Side-chain edits in a nanobody against glutathione peroxidase

The target was glutathione peroxidase from leotiomyceta: MAACKESPFYNFKVLDRNGREYPLSSTKGKVVLVVNTASKCSFTAQYQGLEDIYRQLREQYEEGFVILGFPCNQFLRQEPGSNDEIQSFCQLNYGVTFPVLAKVNVNGGQTAPIYRWLKKQKRESLGCRRITWNFTKFVIDRHGRVRSRWSPTRKPENLEAHLVELLKEH

The starting nanobody, numbered sequentially along its chain, was: EVQLVESGGGLVQPGRSLTLSCAASGFTSSLQQMGWYRQAPGKQRELVAAIWRSYANYADSVKGRFTISRDNAKNSIYLQMNSLRPEDTALYYCAAQTGTDTDTMYWGQGTQVTVSS

In silico complex, binder last:
């Protein structure tokens, strides 16, 4: 087992809702769904579909699946609240149990390093590297490779077959 | 050069309706998201309604009374304001972002809406 190239995904620094490091190394071996989120968007109801697929896939694949929510205020300032307000919103309105992390920028000069990397890995269907709106999805396989990117209009439940395919890989 | 020009403000009685218009010029087809904001005296500017492609959302205080719409032929957005209340009194701003720069909010000059007996 000489050196295998480890995906950069696991080494990015991301913060939880309390400003503490969320260790992306804990996601090694898991399929990860990354979503930029907002609480004042027409797509905010997608939180329900995200939670549904999270619980369903966790029952079937246990610790093999995780969703990481990244709140972002860059799209018409639709996520203006504090991290605490965002957490309360997600829990009270949608019963969210997956990690919702600290707010980040996804575009521009202050883009979080993880999003700068994700955007280089996959473009949307029209070739756009930039994050186009709230609820853009990236799917990361068990080895930290970005396998797909899905537009804001794709409902979470429509990702299930793709996620299961990756969960069955070794 | 990007320009946003609002119109349609005025003085109206409670319970009446107004339609605000915002004409965008100097934009290419890359103009992605637009919205209406308002600022009441002594308060901070707040989002009222937003539209991205055909998807719209609203502040809780106006949901069911206001409707945002977009007319691609006229490169314009509108805010239909029904059942107006005195607390809707504010300076209403049109705002937009391009798909390539989500850090820049383009703003109009604003149009005043006053709801008063």
């Amino acid at each position: 087992m000489a050196a295998c190239k480890e995906s950069p995904f696991y080494n990015f620094k991301v913060l939880d809702r309390n400003g503490r490091e969320y260790p992306l190394s804990s996601t090694k071996g898991k399929v990860v769904l990354v979503v930029n989120t907002a609480s004042k968007c027409s797509f905010t109801a997608q939180y329900q579909g995200l939670e549904d697929i999270y619980r369903q896939l966790r029952e079937q694949y246990e610790e093999g699946f995780v969703i990481l929510g990244f709140p972002c205020n860059q799209f018409l300032r639709q996520e203006p609240g504090s991290n605490d307000e965002i957490q309360s919103f997600c829990q009270l309105n949608y019963g969210v149990t997956f990690p919702v992390l600290a707010k980040v920028n996804v575009n521009g000069g202050q883009t979080a390093p993880i999003y700068r990397w994700l955007k280089k890995q996959k473009r949307e269907s029209l070739g756009c590297r930039r994050i186009t709106w709230n609820f853009t999805k990236f799917v990361i396989d068990r080895h930290g490779r970005v396998r797909s990117r899905w537009s804001p209009t794709r409902k979470p439940e429509n990702l299930e077959a793709h996620l299961v395919e990756l969960l069955k890989e070794h | 050069e990007v320009q946003l020009v609002e119109s349609g403000g005025g003085l109206v009685q409670p319970g009446r309706s107004l339609t605000l218009s915002c004409a965008a010029s100097g934009f290419t087809s890359s103009l992605q998201q637009m919205g209406w904001y308002r600022q009441a005296p002594g308060k901070q500017r707040e989002l009222v309604a937003a539209i991205w492609r055909s998807y719209a959302n609203y502040a809780d205080s106006v949901k069911g009374r206001f409707t945002i719409s977009r007319d691609n032929a006229k490169n314009s957005i509108y805010l239909q304001m029904n059942s107006l209340r005195p607390e809707d009194t504010a300076l209403y701003y049109c705002a937009a972002q391009t798909g390539t720069d989500t850090d820049t909010m383009y703003w109009g000059q604003g149009t005043q809406v006053t709801v008063s007996s």

All structures and binding effects described here were predicted by computation, and none was measured.

The first mutant carried Thr102Ser in CDR3, where the threonine lay against the target's Gln74 and Phe75 and hydrogen-bonded to Asn107. The modelled interface was about as good as before, and the starting nanobody remained the working design. Serine made no lasting contact, suggesting that the threonine's contacts contributed little.

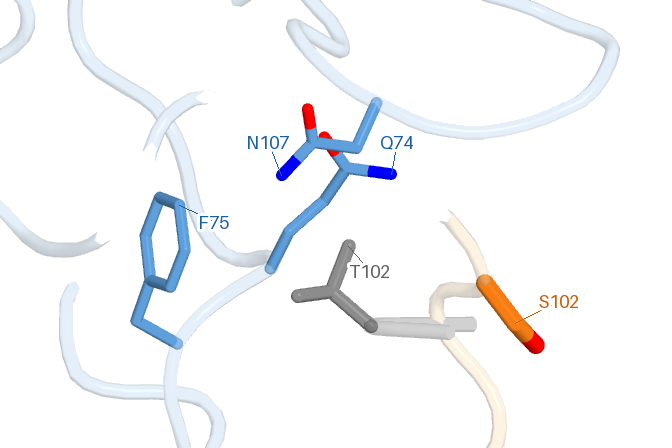
Thr102Ser, with the old side chain gray, the new one orange, and target residues Gln74, Phe75 and Asn107 blue. Throughout, dashed lines are the polar contacts of just the one model drawn; only those that persist from model to model count as bonds in the text.

Thr102Arg replaced the same threonine with a long, positively charged side chain. The mutant was inferior by the score. It could not be placed reliably on the target, perhaps because arginine was too large for this site.

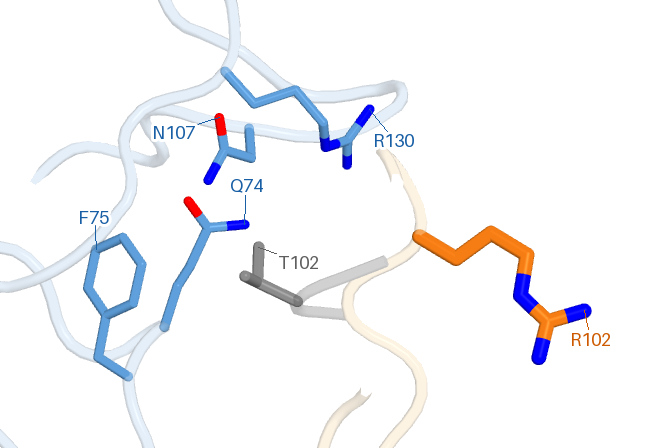
Thr102Arg, overlaid on the earlier design's pose, with target Gln74, Phe75, Asn107 and Arg130.

Trp52Thr removed a CDR2 ring that rested on the target's Phe43, Trp133, Pro152 and Thr153. The edit was predicted to weaken binding. No dependable binding geometry emerged, and threonine was probably too small to cover this largely nonpolar patch.

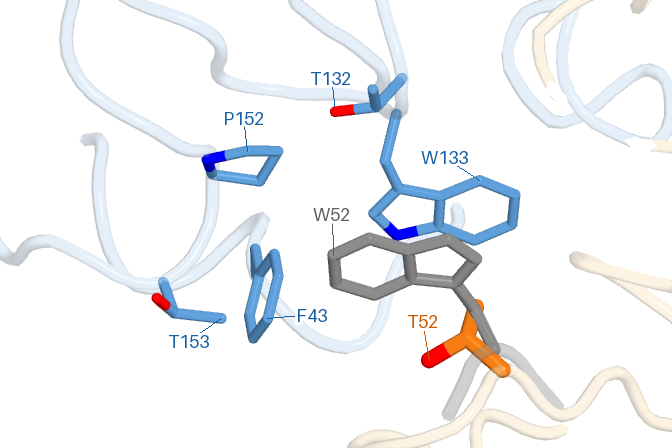
Trp52Thr, overlaid on the earlier design's pose, with target Phe43, Trp133, Pro152 and Thr153.

Met34Val and Thr100Asp together changed residues that only grazed the target's Leu76 and Arg130, respectively. The modelled interface improved, and both edits entered the working design. The new contacts were just as marginal. Aspartate may have complemented the arginine's charge, but neither edit was tested alone.

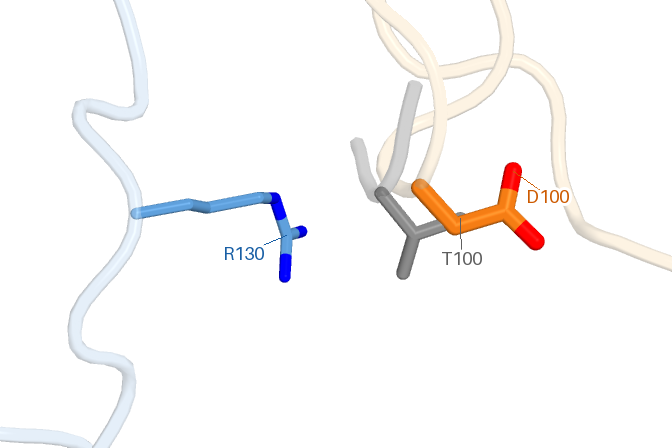
Thr100Asp beside target Arg130.

Thr102Phe put an aromatic ring where threonine met the target's Gln74 and Phe75. This mutant scored as inferior to the new working design. The ring lay against target Phe75, Asn107 and Arg130 but left Gln74, so its bulk may have suited the site poorly despite its longer reach.

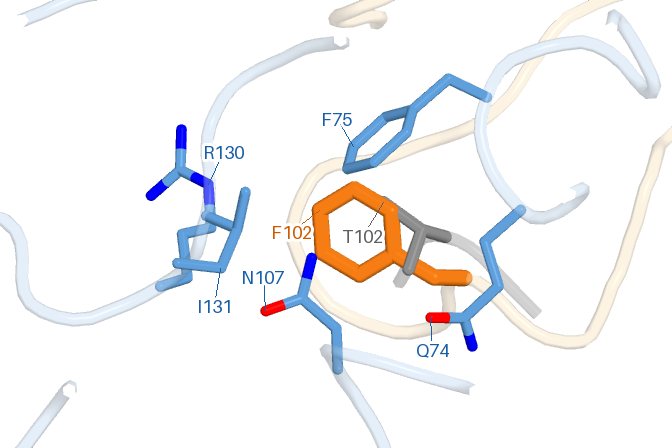
Thr102Phe with target Gln74, Phe75, Asn107 and Arg130.

Leu31Ile altered a CDR1 residue with no persistent target contact. It was predicted to strengthen binding and was carried forward. Isoleucine had no persistent contact either, so the contacts did not explain the gain.

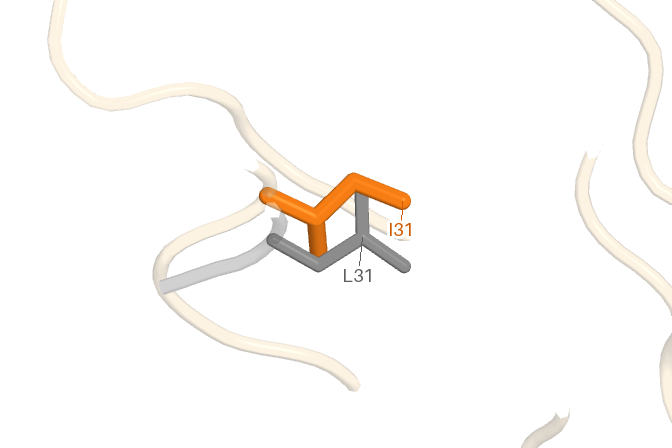
Leu31Ile, with no target residue near enough to draw.

Gln32Leu, Gln33Ala and Gly99Pro came together. In the working design, Gln32 hydrogen-bonded to target Arg130, Gln33 lay against target Leu76 and Trp133, and Gly99 brushed Arg130. The mutant was superior by the score, and all three edits were kept. Leu32 now met Trp133, Ala33 retained the glutamine's partners, and the Pro99 backbone hydrogen-bonded to Arg130, while the binder's Trp52 lost its hold on target Thr132. Nonpolar packing and a stiffer CDR3 may have helped, but their shares could not be separated.

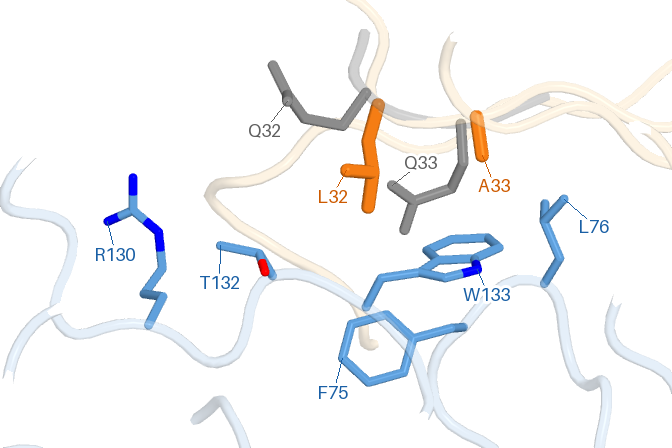
Gln33Ala and Gln32Leu with target Leu76, Arg130 and Trp133.

Tyr55Val and Thr102Lys replaced a CDR2 tyrosine touching target Phe43 and Thr153, and the threonine beside target Gln74 and Phe75. The modelled interface deteriorated sharply. Val55 reached only Phe43, and Lys102 found no stable partner. Elsewhere, the binder's Met105 lost target Arg77, although Trp52 regained target Thr132 and Asp103 formed a salt bridge with target Arg130. Lost packing at either edited site could have been responsible.

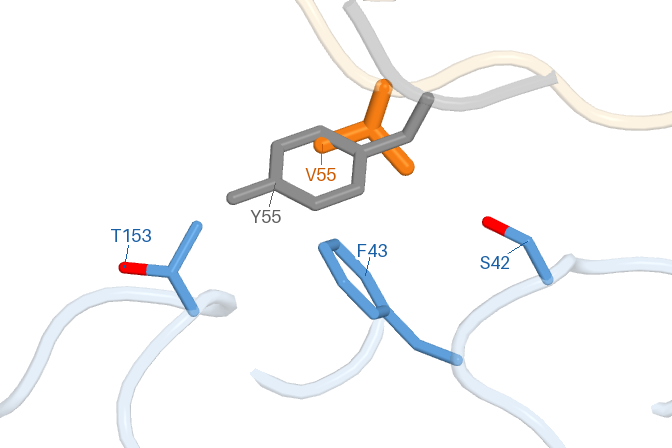
Tyr55Val with target Ser42, Phe43 and Thr153.

Another mutant combined Ala50Phe, Asn57Ser and Asp103Thr. Ala50 had scarcely reached target Leu76 and Gln78, and Asp103 had hydrogen-bonded to target Gln74. Asn57 had rested on target Cys41 and Ser42, hydrogen-bonding to Gln78 and the Lys40 backbone. Binding was predicted to weaken greatly. Phe50 pressed against target Cys41, Leu76, Gln78 and Trp133, but Ser57 kept only Ser42, and Thr103 merely skimmed target Gln74 and Asn107. Crowding by the ring and lost hydrogen bonds were both plausible causes.

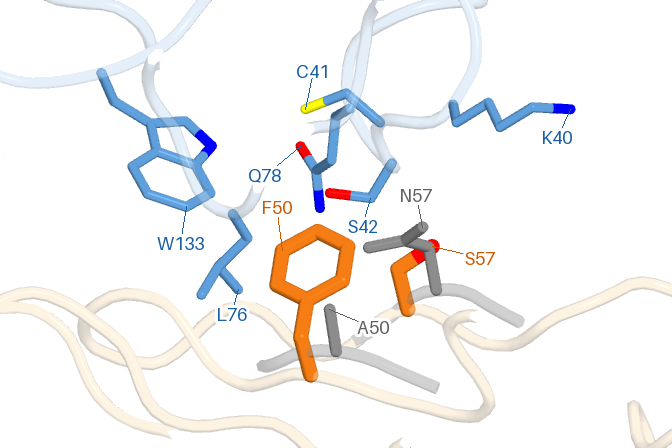
Ala50Phe and Asn57Ser with target Lys40, Cys41, Ser42, Leu76, Gln78 and Trp133.

Asp103Thr was then paired with Met105Trp, changing the aspartate bonded to target Gln74 and a methionine lying on target Leu76 and Arg77. The mutant was far inferior by the score. Tryptophan kept the methionine's partners, but Gln74 lost both the hydrogen bond and its contact with the binder's Thr102. A looser hold on Gln74 may have mattered, as may the tryptophan's bulk.

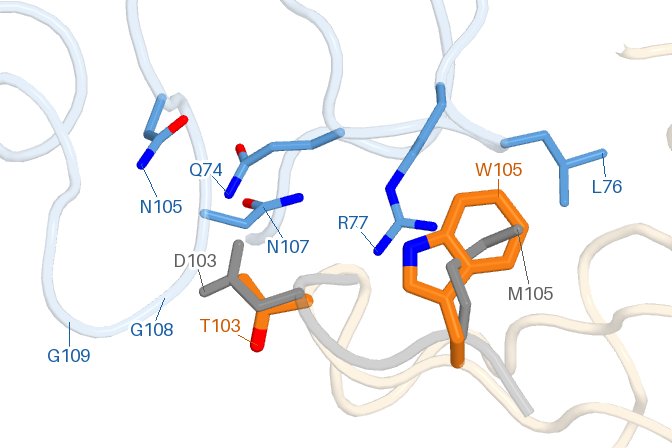
Asp103Thr and Met105Trp with target Gln74, Leu76, Arg77 and Asn107.

Trp52Phe with Thr102Ser shrank both the ring on the target's Phe43 and Trp133 patch and the residue beside target Gln74 and Phe75. The modelled interface deteriorated. Phe52 held Phe43 and Trp133 but not Pro152 or Thr153, while Ser102 touched Gln74 and hydrogen-bonded to target Asn107. Because serine alone had been neutral, phenylalanine was the likelier cause, though that test had used the starting design.

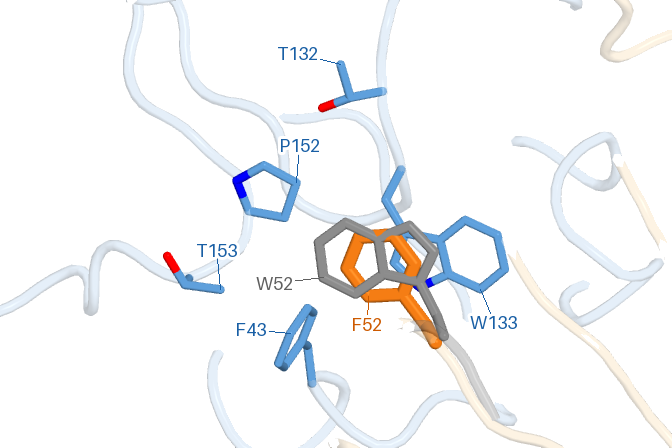
Trp52Phe with target Phe43, Trp133, Pro152 and Thr153.

Asn57Ser on its own removed the amide that bonded to the target's Lys40 backbone and Gln78. Predicted binding was essentially unchanged, and the working design kept asparagine. Serine still sat against target Cys41 and Ser42 without those hydrogen bonds. They apparently added little, as can happen when polar groups bond equally well to water.

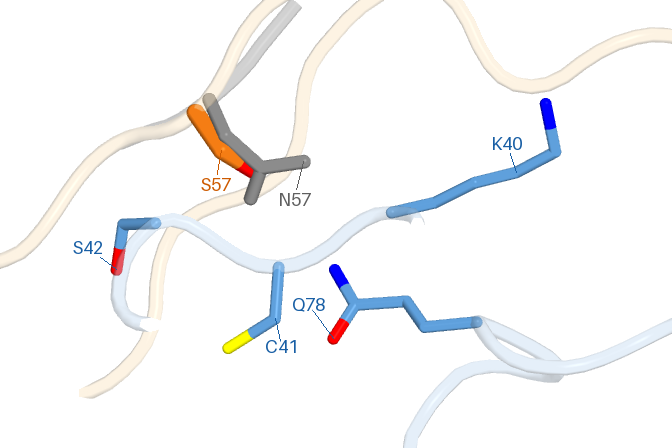
Asn57Ser with target Lys40, Cys41, Ser42 and Gln78.

Gly35Pro changed a CDR1 glycine in faint contact with target Leu76. By the score, the mutant was greatly inferior. Proline did settle against Leu76, so the contacts did not account for the loss. Its restricted backbone and missing amide hydrogen may have strained the nanobody's fold.

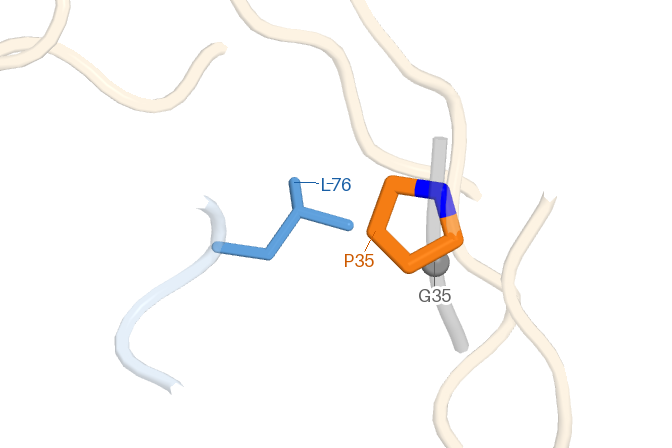
Gly35Pro beside target Leu76.

Trp52Tyr exchanged the indole covering target Phe43, Trp133, Pro152 and Thr153 for a phenol. The modelled interface held about level, and tryptophan stayed. Tyrosine touched only Phe43 and Trp133, suggesting that these aromatic partners mattered most. Phenylalanine had kept the same partners, so those contacts alone could not explain why its mutant fared worse.

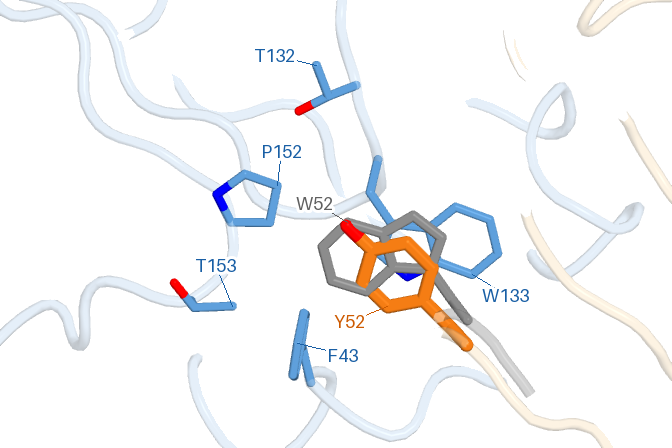
Trp52Tyr with target Phe43, Trp133, Pro152 and Thr153.

Arg53Ser, Pro99Gln and Thr102Leu were made together. Arg53 had grazed target Thr153, the Pro99 backbone had bonded to target Arg130, and Thr102 had touched target Gln74 and Phe75. The combination was predicted to weaken binding severely. Ser53 had no lasting contact, Gln99 kept the backbone bond, and Leu102 added target Asn107. The binder's Leu32 gained Phe75, but its Asp103 lost the bond to Gln74. A more flexible CDR3 with a bulkier residue 102 may have shifted unfavorably.

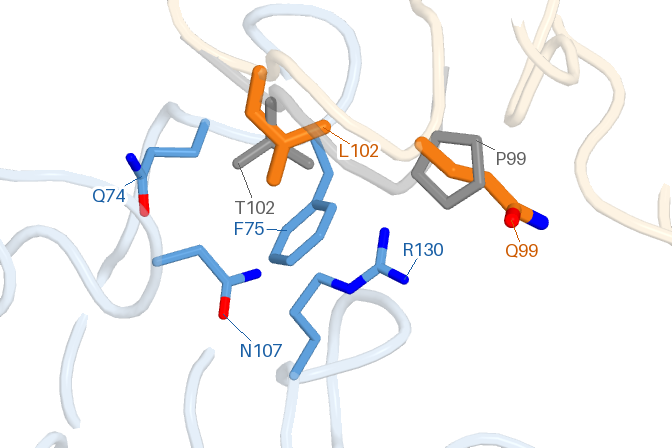
Thr102Leu and Pro99Gln with target Gln74, Phe75, Asn107 and Arg130.

Tyr55Ala and Asn57Ser shortened the tyrosine on target Phe43 and Thr153 and the asparagine bonded to target Lys40 and Gln78. The result was inferior by the score. Ala55 retained only Phe43, and Ser57 touched target Cys41 and Ser42. Since Asn57Ser alone had been neutral, losing the tyrosine ring was the probable cause.

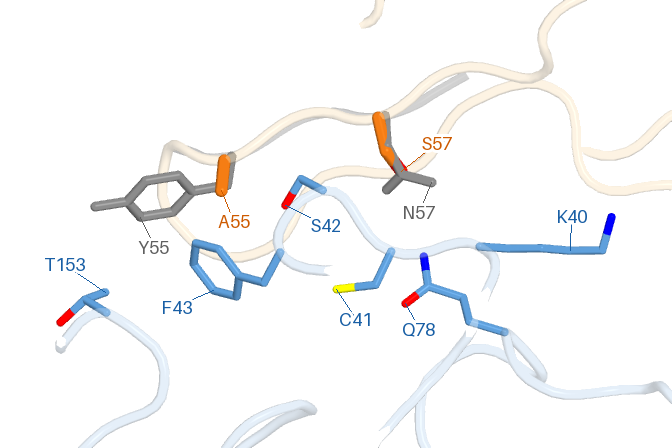
Asn57Ser and Tyr55Ala with target Lys40, Cys41, Ser42, Phe43, Gln78 and Thr153.

Ala33Leu, Trp52Tyr and Tyr55Val enlarged the residue facing target Leu76 and Trp133 and changed both aromatics on target Phe43 and Thr153. The modelled interface deteriorated greatly, and the nanobody's placement became uncertain. Trp52Tyr had been tolerated alone, which pointed toward crowding at position 33, the missing ring at 55, or the edits acting together.

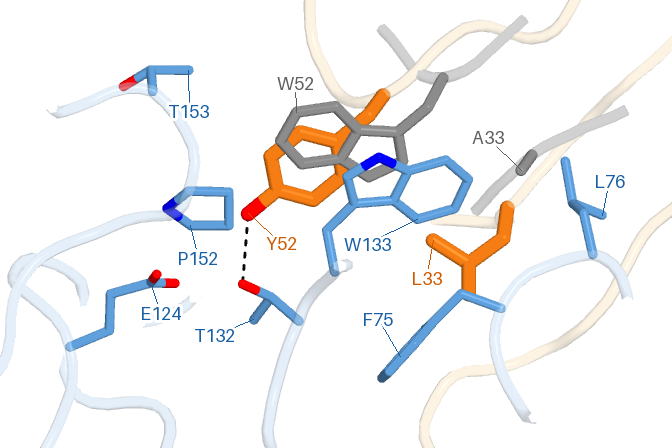
Trp52Tyr and Ala33Leu with target Leu76, Trp133, Pro152 and Thr153.

Asn57Gln lengthened the amide bonded to target Lys40 and Gln78, while Asp103Asn neutralized the partner of target Gln74. The pair was predicted to weaken binding. Yet the old contacts survived, Gln57 added a hydrogen bond to the target's Ser42 backbone, and the binder's Arg53 gained a salt bridge with target Glu124. The contacts left the result unexplained, although the lost negative charge may have mattered.

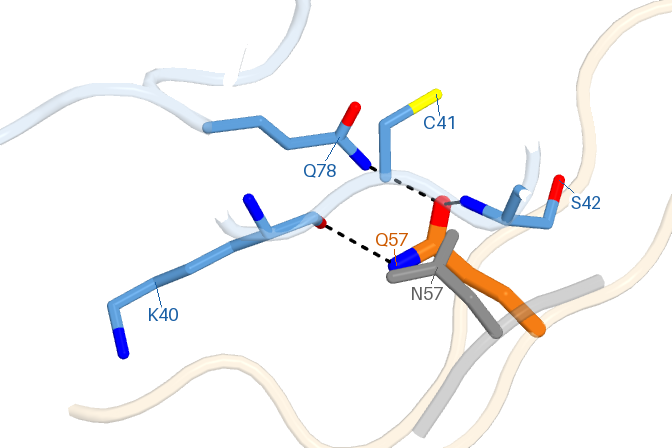
Asn57Gln with target Lys40, Cys41, Ser42 and Gln78.

The best design overall carried Leu31Ile, Gln32Leu, Gln33Ala, Met34Val, Gly99Pro and Thr100Asp. It was far superior to the start by the score, and its interface was predicted with confidence.

Its sequence was: EVQLVESGGGLVQPGRSLTLSCAASGFTSSILAVGWYRQAPGKQRELVAAIWRSYANYADSVKGRFTISRDNAKNSIYLQMNSLRPEDTALYYCAAQTPDDTDTMYWGQGTQVTVSS

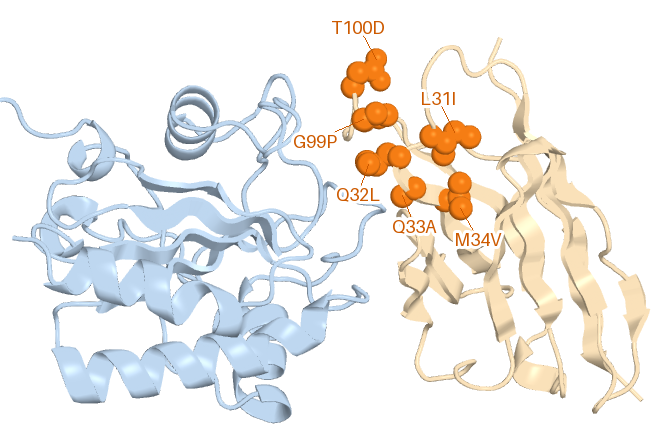
The whole final complex, with the target pale blue, the binder pale orange, and side chains that differ from the start as orange spheres.

Against this target, the predictions favored nonpolar cover for Phe43, Trp133 and Leu76. The binder supplied it with tryptophan or tyrosine at 52, tyrosine at 55, leucine at 32, a small alanine at 33 and methionine at 105. Hydrogen bonds accompanied this packing: the binder's Tyr37 and Gln97, neither of them varied, held the target backbone around Leu76, its Pro99 backbone engaged target Arg130, and its Asp103 engaged target Gln74. Compact polar residues suited the binder at 57 (asparagine or serine) and 102 (threonine or serine). Ile31 and the pair of Val34 and Asp100 were also favored despite little direct contact.

The predictions disfavored threonine at binder position 52, arginine or phenylalanine at 102, and proline at 35. Less certainly, because the edits came in combinations, they argued against shrinking Tyr55, replacing Asp103, or enlarging Ala33, Ala50 or Met105. Added contacts alone were a poor guide to stronger predicted binding.